# Substitutions in a minibinder against a Bacteroidaceae GIN domain protein

The target is a putative auto-transporter adhesin head GIN domain-containing protein from Bacteroidaceae.

Target sequence: MYNYKNKGDRIMKTRMNILTLACALTCFSCVGTAHTIQPSKNYQTEKRSLGDIREVSTLSSIDVVYHQTSGSPYAEIYASDNVMPYVVLKESKGELRVYYQDGTSIQGENRCRVDVYAPSVSRFTTMASGDISIPKGLKTQGDIRFQTNASGDIECPTVQCNSLQAEINASGDIDVQQVNCQKLQASINASGDMTVHKAVCQHASLTINASGDLVVPNLQCQDIVKATVNASGDMVIKGSCQEAVLRDNASGDLAADNLKAVKVDAAVYGSGDLSCRASRSITARTYGSGSISYIGNPSQVVTEGKHIYKK

Starting binder: MTRKEMQKKLKEISKEIQKLLDNNGEKFAPYAEEFEQLHNALEKALVKRDKEAFEKYYKQAKELLEKMKEKQ

In silico complex, binder last:
């Protein structure tokens, strides 16, 4: 049994999740014999039926490709013929977990990919070095969650949903070409980077808590953008909104000078630089050594502190 | 070395080490604990913009990676 730490290094938690999967095998013996495999050059595809799944996780170096499709769910496993028997697709409570059988050691060049065909997957998690890609995008009236908990990446070209929650907890990246939703919630808690190339939404909540960068170069927000930098990573936001609530609490920069907001509430508590744009009103406050610069000619201006500049 | 360069180095070495851990299961369990400690130290160095600490721990992470490759 392994204690979770408070820090965002999820790589160790991913390794211990492999032990959790092993407990499904037996209660009395060493889980399987340790087995070293040098993958053959003979690659095969194997089809497996799936039940109703709503979540997909890769707990290994195995890459997952998700296809949102109608019909009975199934998977296709691409692997070397002597690796194939050790690829596990485990379903529990609507979650598909993809990993190598406990005790497996793979030495040499290895490619392994699982294509998942299902209608209702809404949560995607990388727990190790394997990546998740969703090449045809996602469309749902519900909520979508992307989470990288180790070095594996998540890539999805299009998302149409009620809410998107994207969270980076280690070095893996999240890349979304376009999202249309009511609420976008994005957070970075480690060194991985997030890019949402275009977002159309009512509300956006964007947070950096570590060293990774968050970039949203085309944000069409109908109402409120809340953006917070709490560490060394940089945030770049471009587009439009009604109200921008901007906080730079540490050394990272918050660049929102190309975010056309009607109202801006900006504060800098750290040493980083915050830039913004307001057409009607701005409140700008500095409490540390960092700066606020703003563009526009708002009729209501409230400033407090040093290093506040109109451009 | 810039913060972006240090971040890139951390991401690359983390992926390499993680892949070796993923493909070696319990055989490499002792290295997983060492990697967790080094990863946390590297992340802290990036957050604090501490180049000297980053270079120190990055060297140790490279040594860990080479040790794991030898034992593969």
């Amino acid at each position: 049994m392994y204690n979770y730490k408070n820090k965002g290094d999820r790589i160790m938690k991913t390794r211990m999740n492999i032990l959790t999967l092993a407990c499904a095998l037996t209660c009395f013996s060493c889980v399987g014999t340790a087995h070293t495999i040098q993958p053959s050059k003979n690659y095969q595809t194997e089809k497996r039926s799936l039940g109703d799944i709503r979540e997909v996780s890769t707990l290994s170096s195995i890459d997952v490709v998700y296809h949102q499709t109608s019909g009975s769910p199934y998977a296709e496993i691409y692997a070397s013929d002597n690796v194939m028997p050790y690829v596990v697709l485990k379903e529990s409570k609507g979650e598909l977990r993809v990993y190598y059988q406990d005790g497996t050691s793979i030495q040499g060049e290895n490619r392994c990919r699982v294509d998942v065909y299902a209608p209702s997957v809404s949560r995607f998690t990388t727990m190790a070095s394997g990546d998740i890609s969703i090449p045809k995008g996602l469309k749902t009236q519900g909520d979508i969650r992307f989470q990288t908990n180790a070095s594996g990446d998540i890539e999805c070209p299009t998302v149409q949903c009620n809410s998107l929650q994207a969270e980076i907890n280690a070095s893996g990246d999240i890349d979304v070409q376009q999202v249309n939703c009511q609420k976008l919630q994005a957070s970075i808690n480690a060194s991985g980077d997030m890019t949402v190339h275009k977002a159309v939404c009512q509300h956006a909540s964007l947070t950096i808590n570590a060293s990774g960068d968050l970039v949203v170069p085309n944000l069409q927000c109908q109402d409120i953008v809340k953006a917070t930098v709490n560490a060394s990573g940089d945030m770049v936001i471009k587009g439009s909104c009604q109200e921008a609530v901007l906080r730079d609490n540490a050394s990272g920069d918050l660049a929102a000078d190309n975010l056309k907001a009607v109202k801006v509430d900006a504060a800098v508590y750290g040493s980083g630089d915050l830039s913004c744009r307001a057409s009607r009103s701005i409140t700008a406050r500095t409490y540390g050594s960092g700066s606020i610069s703003y563009i526009g000619n708002p009729s209501q201006v409230v400033t407090e502190g040093k290093h506040i500049y109109k451009k | 070395m810039t913060r972006k360069e240090m971040q890139k180095k951390l991401k690359e070495i983390s992926k390499e080490i993680q892949k070796l851990l993923d493909n070696n299961g319990e055989k490499f369990a002792p290295y997983a604990e060492e990697f967790e400690q080094l990863h946390n130290a590297l992340e802290k160095a990036l957050v604090k913009r501490d180049k000297e600490a980053f270079e120190k721990y990055y060297k140790q992470a490279k040594e860990l990676l080479e040790k794991m490759k030898e034992k593969q």

None of these binders has been made or tested, and all structures and binding effects are computed predictions.

## Helix 2 and the target's loops

Is V47L, in the binder's second helix, predicted to help or harm binding?

Result: Neither, really, so the starting design remains the best design so far. V47 rests against target A210. Leucine keeps that contact, reaches A231 and adds a backbone hydrogen bond to S232, but the binder shifts and its E43 loses a hydrogen bond to target S211. Gains and losses appear to cancel.

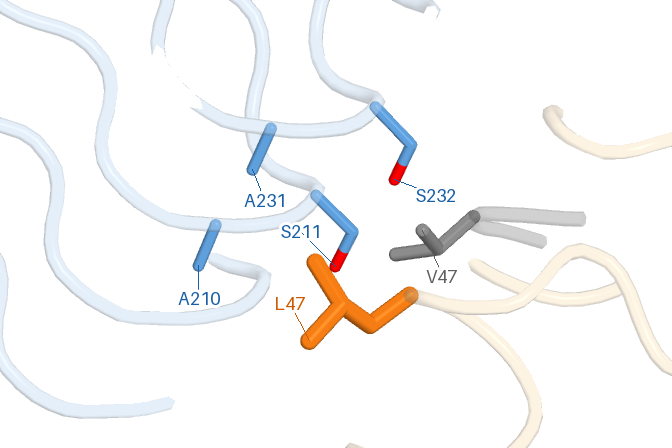
V47L near target A210, A231 and S232, with the old side chain gray, the new one orange and target residues blue. Dashes in these pictures mark polar contacts in a single prediction; the text goes by what most predictions agree on, which may be fewer bonds.

Is E43Y likely to make the binder stickier toward the target?

Result: No, likely far less sticky. E43 lies against target A190 and S191 and hydrogen-bonds to S191 and S211. With tyrosine, the binder cannot be placed reliably. A bulky ring probably cannot reproduce the carboxylate's fit among these serines.

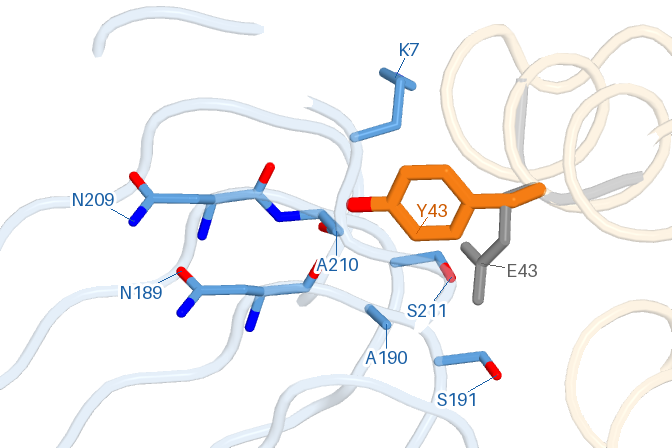
E43Y overlaid on the earlier pose, near target A190, S191 and S211.

## The middle and ends of the helices

Would K11H, in helix 1, be worth keeping for predicted binding?

Result: No, predicted binding declines. K11 lies against target S171 and S191 and forms salt bridges with D173 and D193. Histidine only grazes this area. Being shorter and mostly uncharged, it is presumably a poor partner for the aspartates.

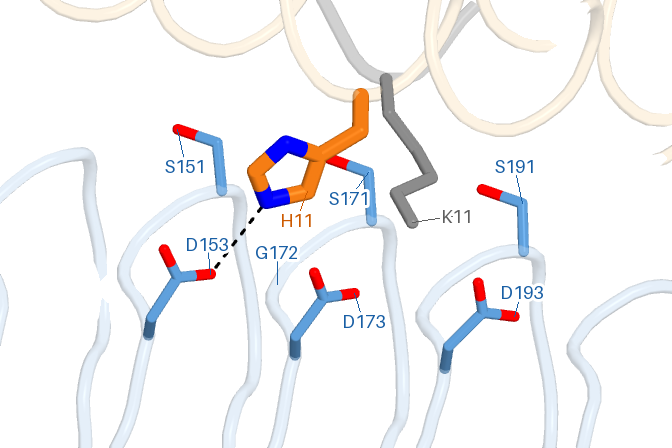
K11H beside target S171, D173, S191 and D193.

Does E36A, in helix 2, help or harm modelled binding?

Result: It harms it greatly, leaving no dependable model of the complex. E36 has no lasting contact with the target, so the contacts do not explain the loss.

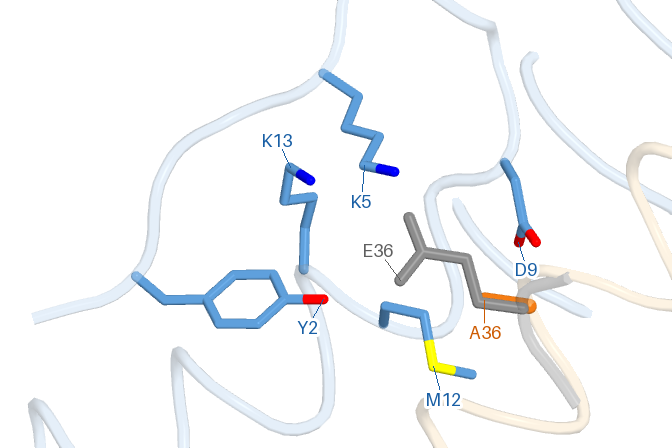
E36A overlaid on the earlier pose, near target K5, M12 and K13.

Is D22Y, near the end of helix 1, likely to make the binder stickier?

Result: No, likely much less sticky. D22 nestles against target S60 and S61 and hydrogen-bonds to the side chain and backbone of S129. The tyrosine variant has no trustworthy pose, perhaps because the space between these loops is too tight for a ring.

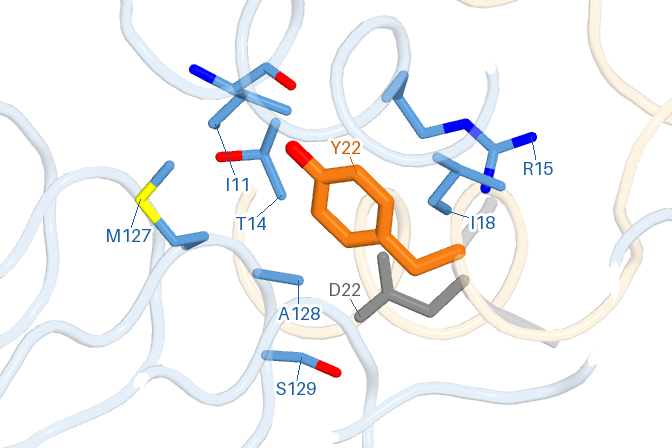
D22Y overlaid on the earlier pose, near target M127, A128 and S129.

## Helix 1 and the target's aspartates

If K4E were adopted, would the predictions support keeping it?

Result: No, predicted binding falls sharply. K4 forms salt bridges with target D193 and D213, whereas the glutamate variant finds no convincing placement. Reversing the charge probably turns attraction into repulsion.

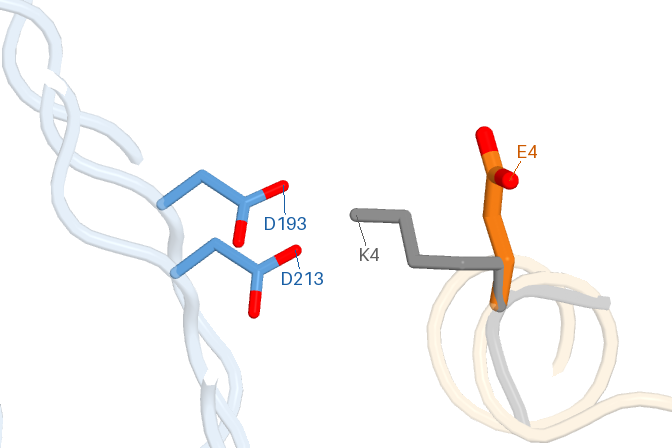
K4E overlaid on the earlier pose, beside target D193 and D213.

Is K11I expected to help or harm binding?

Result: It is expected to do great harm, and the binder's position becomes uncertain. Isoleucine cannot replace lysine's salt bridges with target D173 and D193. Taken with K11H, this suggests that the position needs both reach and positive charge.

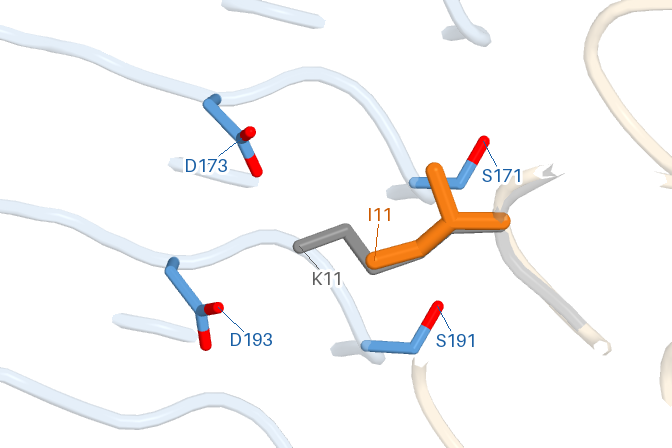
K11I overlaid on the earlier pose, near target S171, D173, S191 and D193.

Is K4Y likely to make the binder stickier?

Result: No, likely far less sticky. The salt bridges to target D193 and D213 disappear, tyrosine merely brushes D213, and the binder settles differently. Since a neutral replacement also fares badly, losing the positive charge seems costly even without added repulsion.

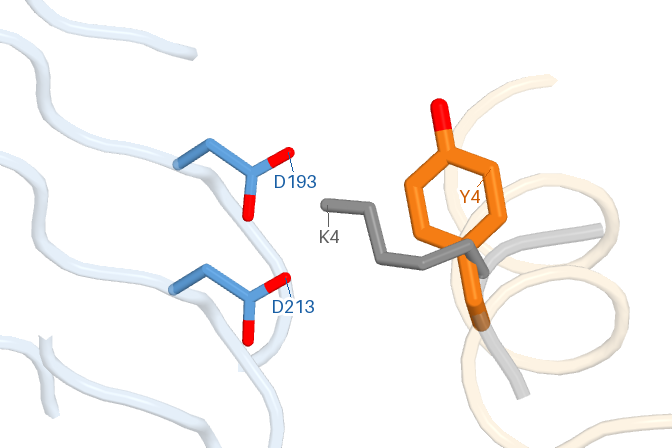
K4Y beside target D193 and D213.

Would Q7K be worth keeping for predicted binding?

Result: Yes, predicted binding improves, and this candidate becomes the best design so far. Q7 hydrogen-bonds to target D193 and the backbone of S191, while K7 forms salt bridges with D193 and D213. The binder moves, its N24 gaining a hydrogen bond to the target's I106 backbone and its E43 losing the one to S211. Matching the charge of the aspartates is the likely source of the gain.

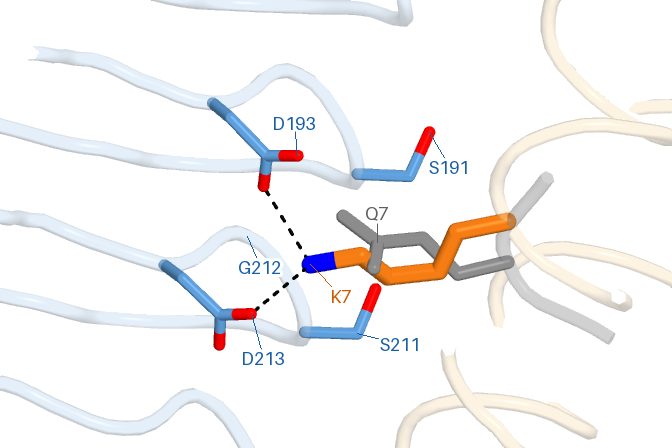
Q7K beside target S191, D193 and D213.

## Helix 2, its loop and the end of helix 1

With Q7K in place, is V47S predicted to help or harm binding?

Result: It harms predicted binding severely, and the pose becomes unreliable. In the best design so far, V47 touches target A210, and its backbone hydrogen-bonds to S232. Because leucine is tolerated here and serine is not, a hydrophobic side chain against A210 seems to matter.

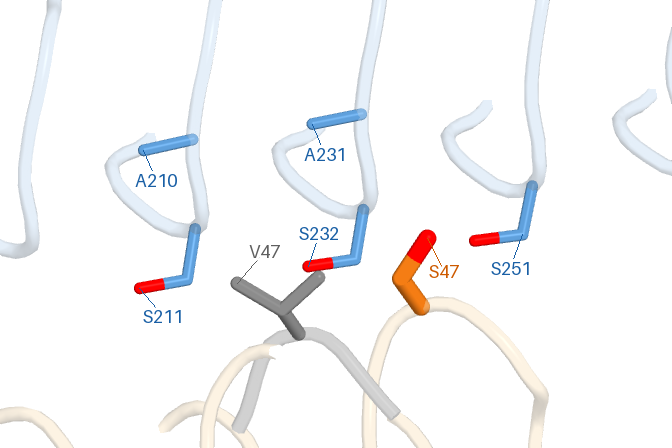
V47S near target A210, A231 and S232.

Is D22S likely to make the binder stickier?

Result: Yes, likely stickier, and the candidate carrying Q7K/D22S is now the best design so far. Serine gives up aspartate's hydrogen bonds to target S129 but stays against S60 and S61, still bonded to the S61 backbone. Binder K15 gains a hydrogen bond to the S129 backbone, though it loses its salt bridge with D153. The contacts alone do not settle why this helps. Considering D22Y too, a small, uncharged polar residue may simply fit these loops best.

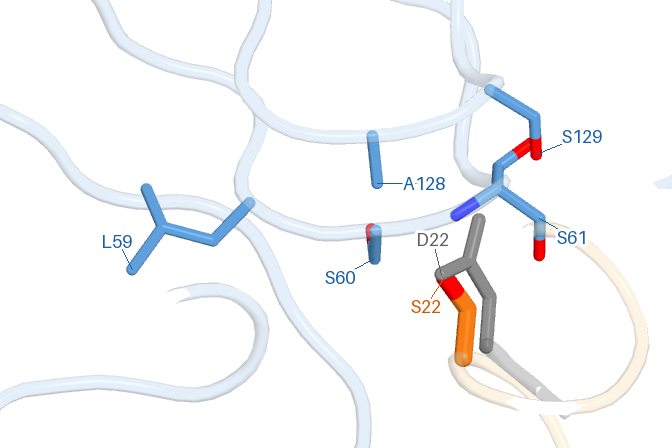
D22S beside target S60, S61 and S129.

If R49W were adopted, in the loop after helix 2, would it be worth keeping?

Result: No, modelled binding drops steeply. R49 lies along target S232 and S251 and hydrogen-bonds to their backbones. With tryptophan, no credible pose emerges. The rigid ring probably cannot match arginine's flexible reach and hydrogen bonding.

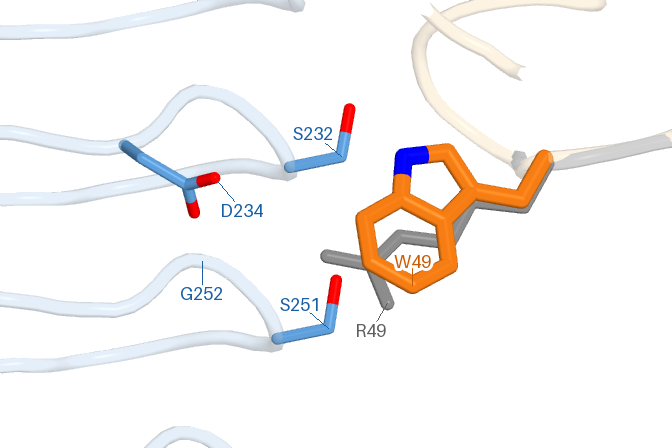
R49W overlaid on the earlier pose, near target S232, D234 and S251.

Does E36Y help or harm predicted binding?

Result: It harms it greatly, and the binder again lacks a reliable placement. E36 still has no persistent target contact, so the interface offers no explanation. With both a small and a large replacement faring badly, the glutamate may matter indirectly, through its charge or the binder's own structure.

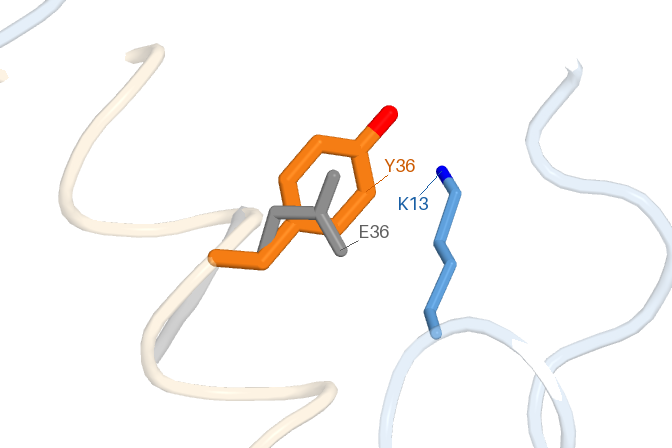
E36Y overlaid on the earlier pose, near target K13.

## The target-facing side of helix 1

Is K4M likely to make the binder stickier?

Result: No, likely less sticky. In the best design so far, K4 no longer holds a consistent target contact, and methionine makes none either. Binder N24 loses its hydrogen bond to the target's I106 backbone, while binder E36 comes to touch target N17. Direct contacts at position 4 do not explain the decline, but a longer-range attraction between lysine and the aspartates would fit all the substitutions tried there.

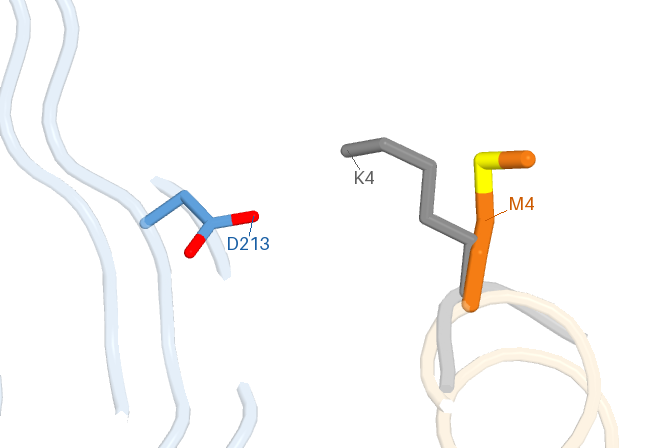
K4M near target D213.

Would Q18M be worth keeping for predicted binding?

Result: No, predicted binding declines greatly. Binder Q18 hydrogen-bonds to the side chain and backbone of target S151. Methionine trades those bonds for packing against target I18, A128 and S151. Binder K7 also loses its contacts with target S191 and S211, and binder K11 swaps D153 for D193. Nonpolar contact appears to be a poor replacement for the amide's hydrogen bonds.

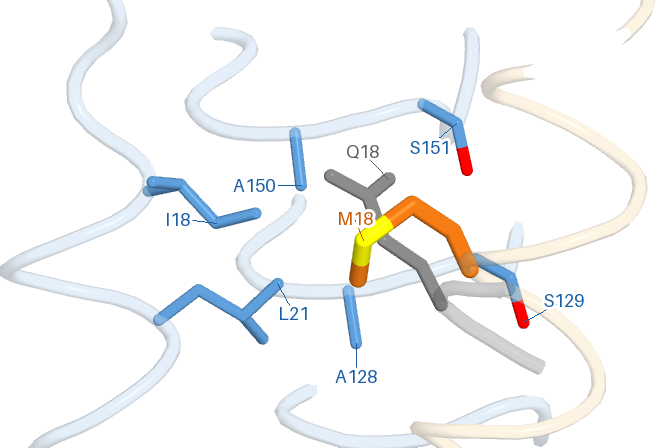
Q18M near target I18, A128 and S151.

## What this target wants from a binder

The best design overall carries Q7K/D22S. It is predicted to bind far better than the starting design, and its interface is modelled with confidence.

Final binder: MTRKEMKKKLKEISKEIQKLLSNNGEKFAPYAEEFEQLHNALEKALVKRDKEAFEKYYKQAKELLEKMKEKQ

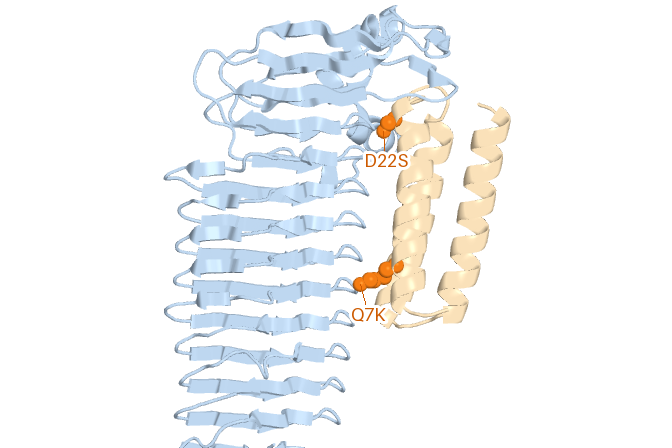
The final complex, with the target pale blue, the binder pale orange and the Q7K/D22S side chains as orange spheres.

The predictions favor long, positively charged side chains along helix 1, facing the row of aspartates on the target's strands. Binder R3 pairs with target D213, K7 with D193 and D213, K11 with D153 and D173, and K15 with D131. Lysine is also favored at binder position 4, even without a lasting salt bridge.

At the target's serine-rich loops, the predictions favor well-fitted hydrogen-bonding groups: binder Q18 at target S151, a small S22 at S60 and S61, E43 at S191, and R49 at S232 and S251. Binder N23 and N24 add bonds to target S61, S105 and I106, although no candidate varies them. Binder position 47 suits a hydrophobic residue, valine or leucine, against target A210.

The predictions disfavor removing or reversing the positive charge at binder positions 4 and 11, placing aromatic rings at 22, 43 or 49, and using methionine at 18 or serine at 47. They also favor leaving E36 alone, since even a residue with no steady partner on the target can be costly to replace.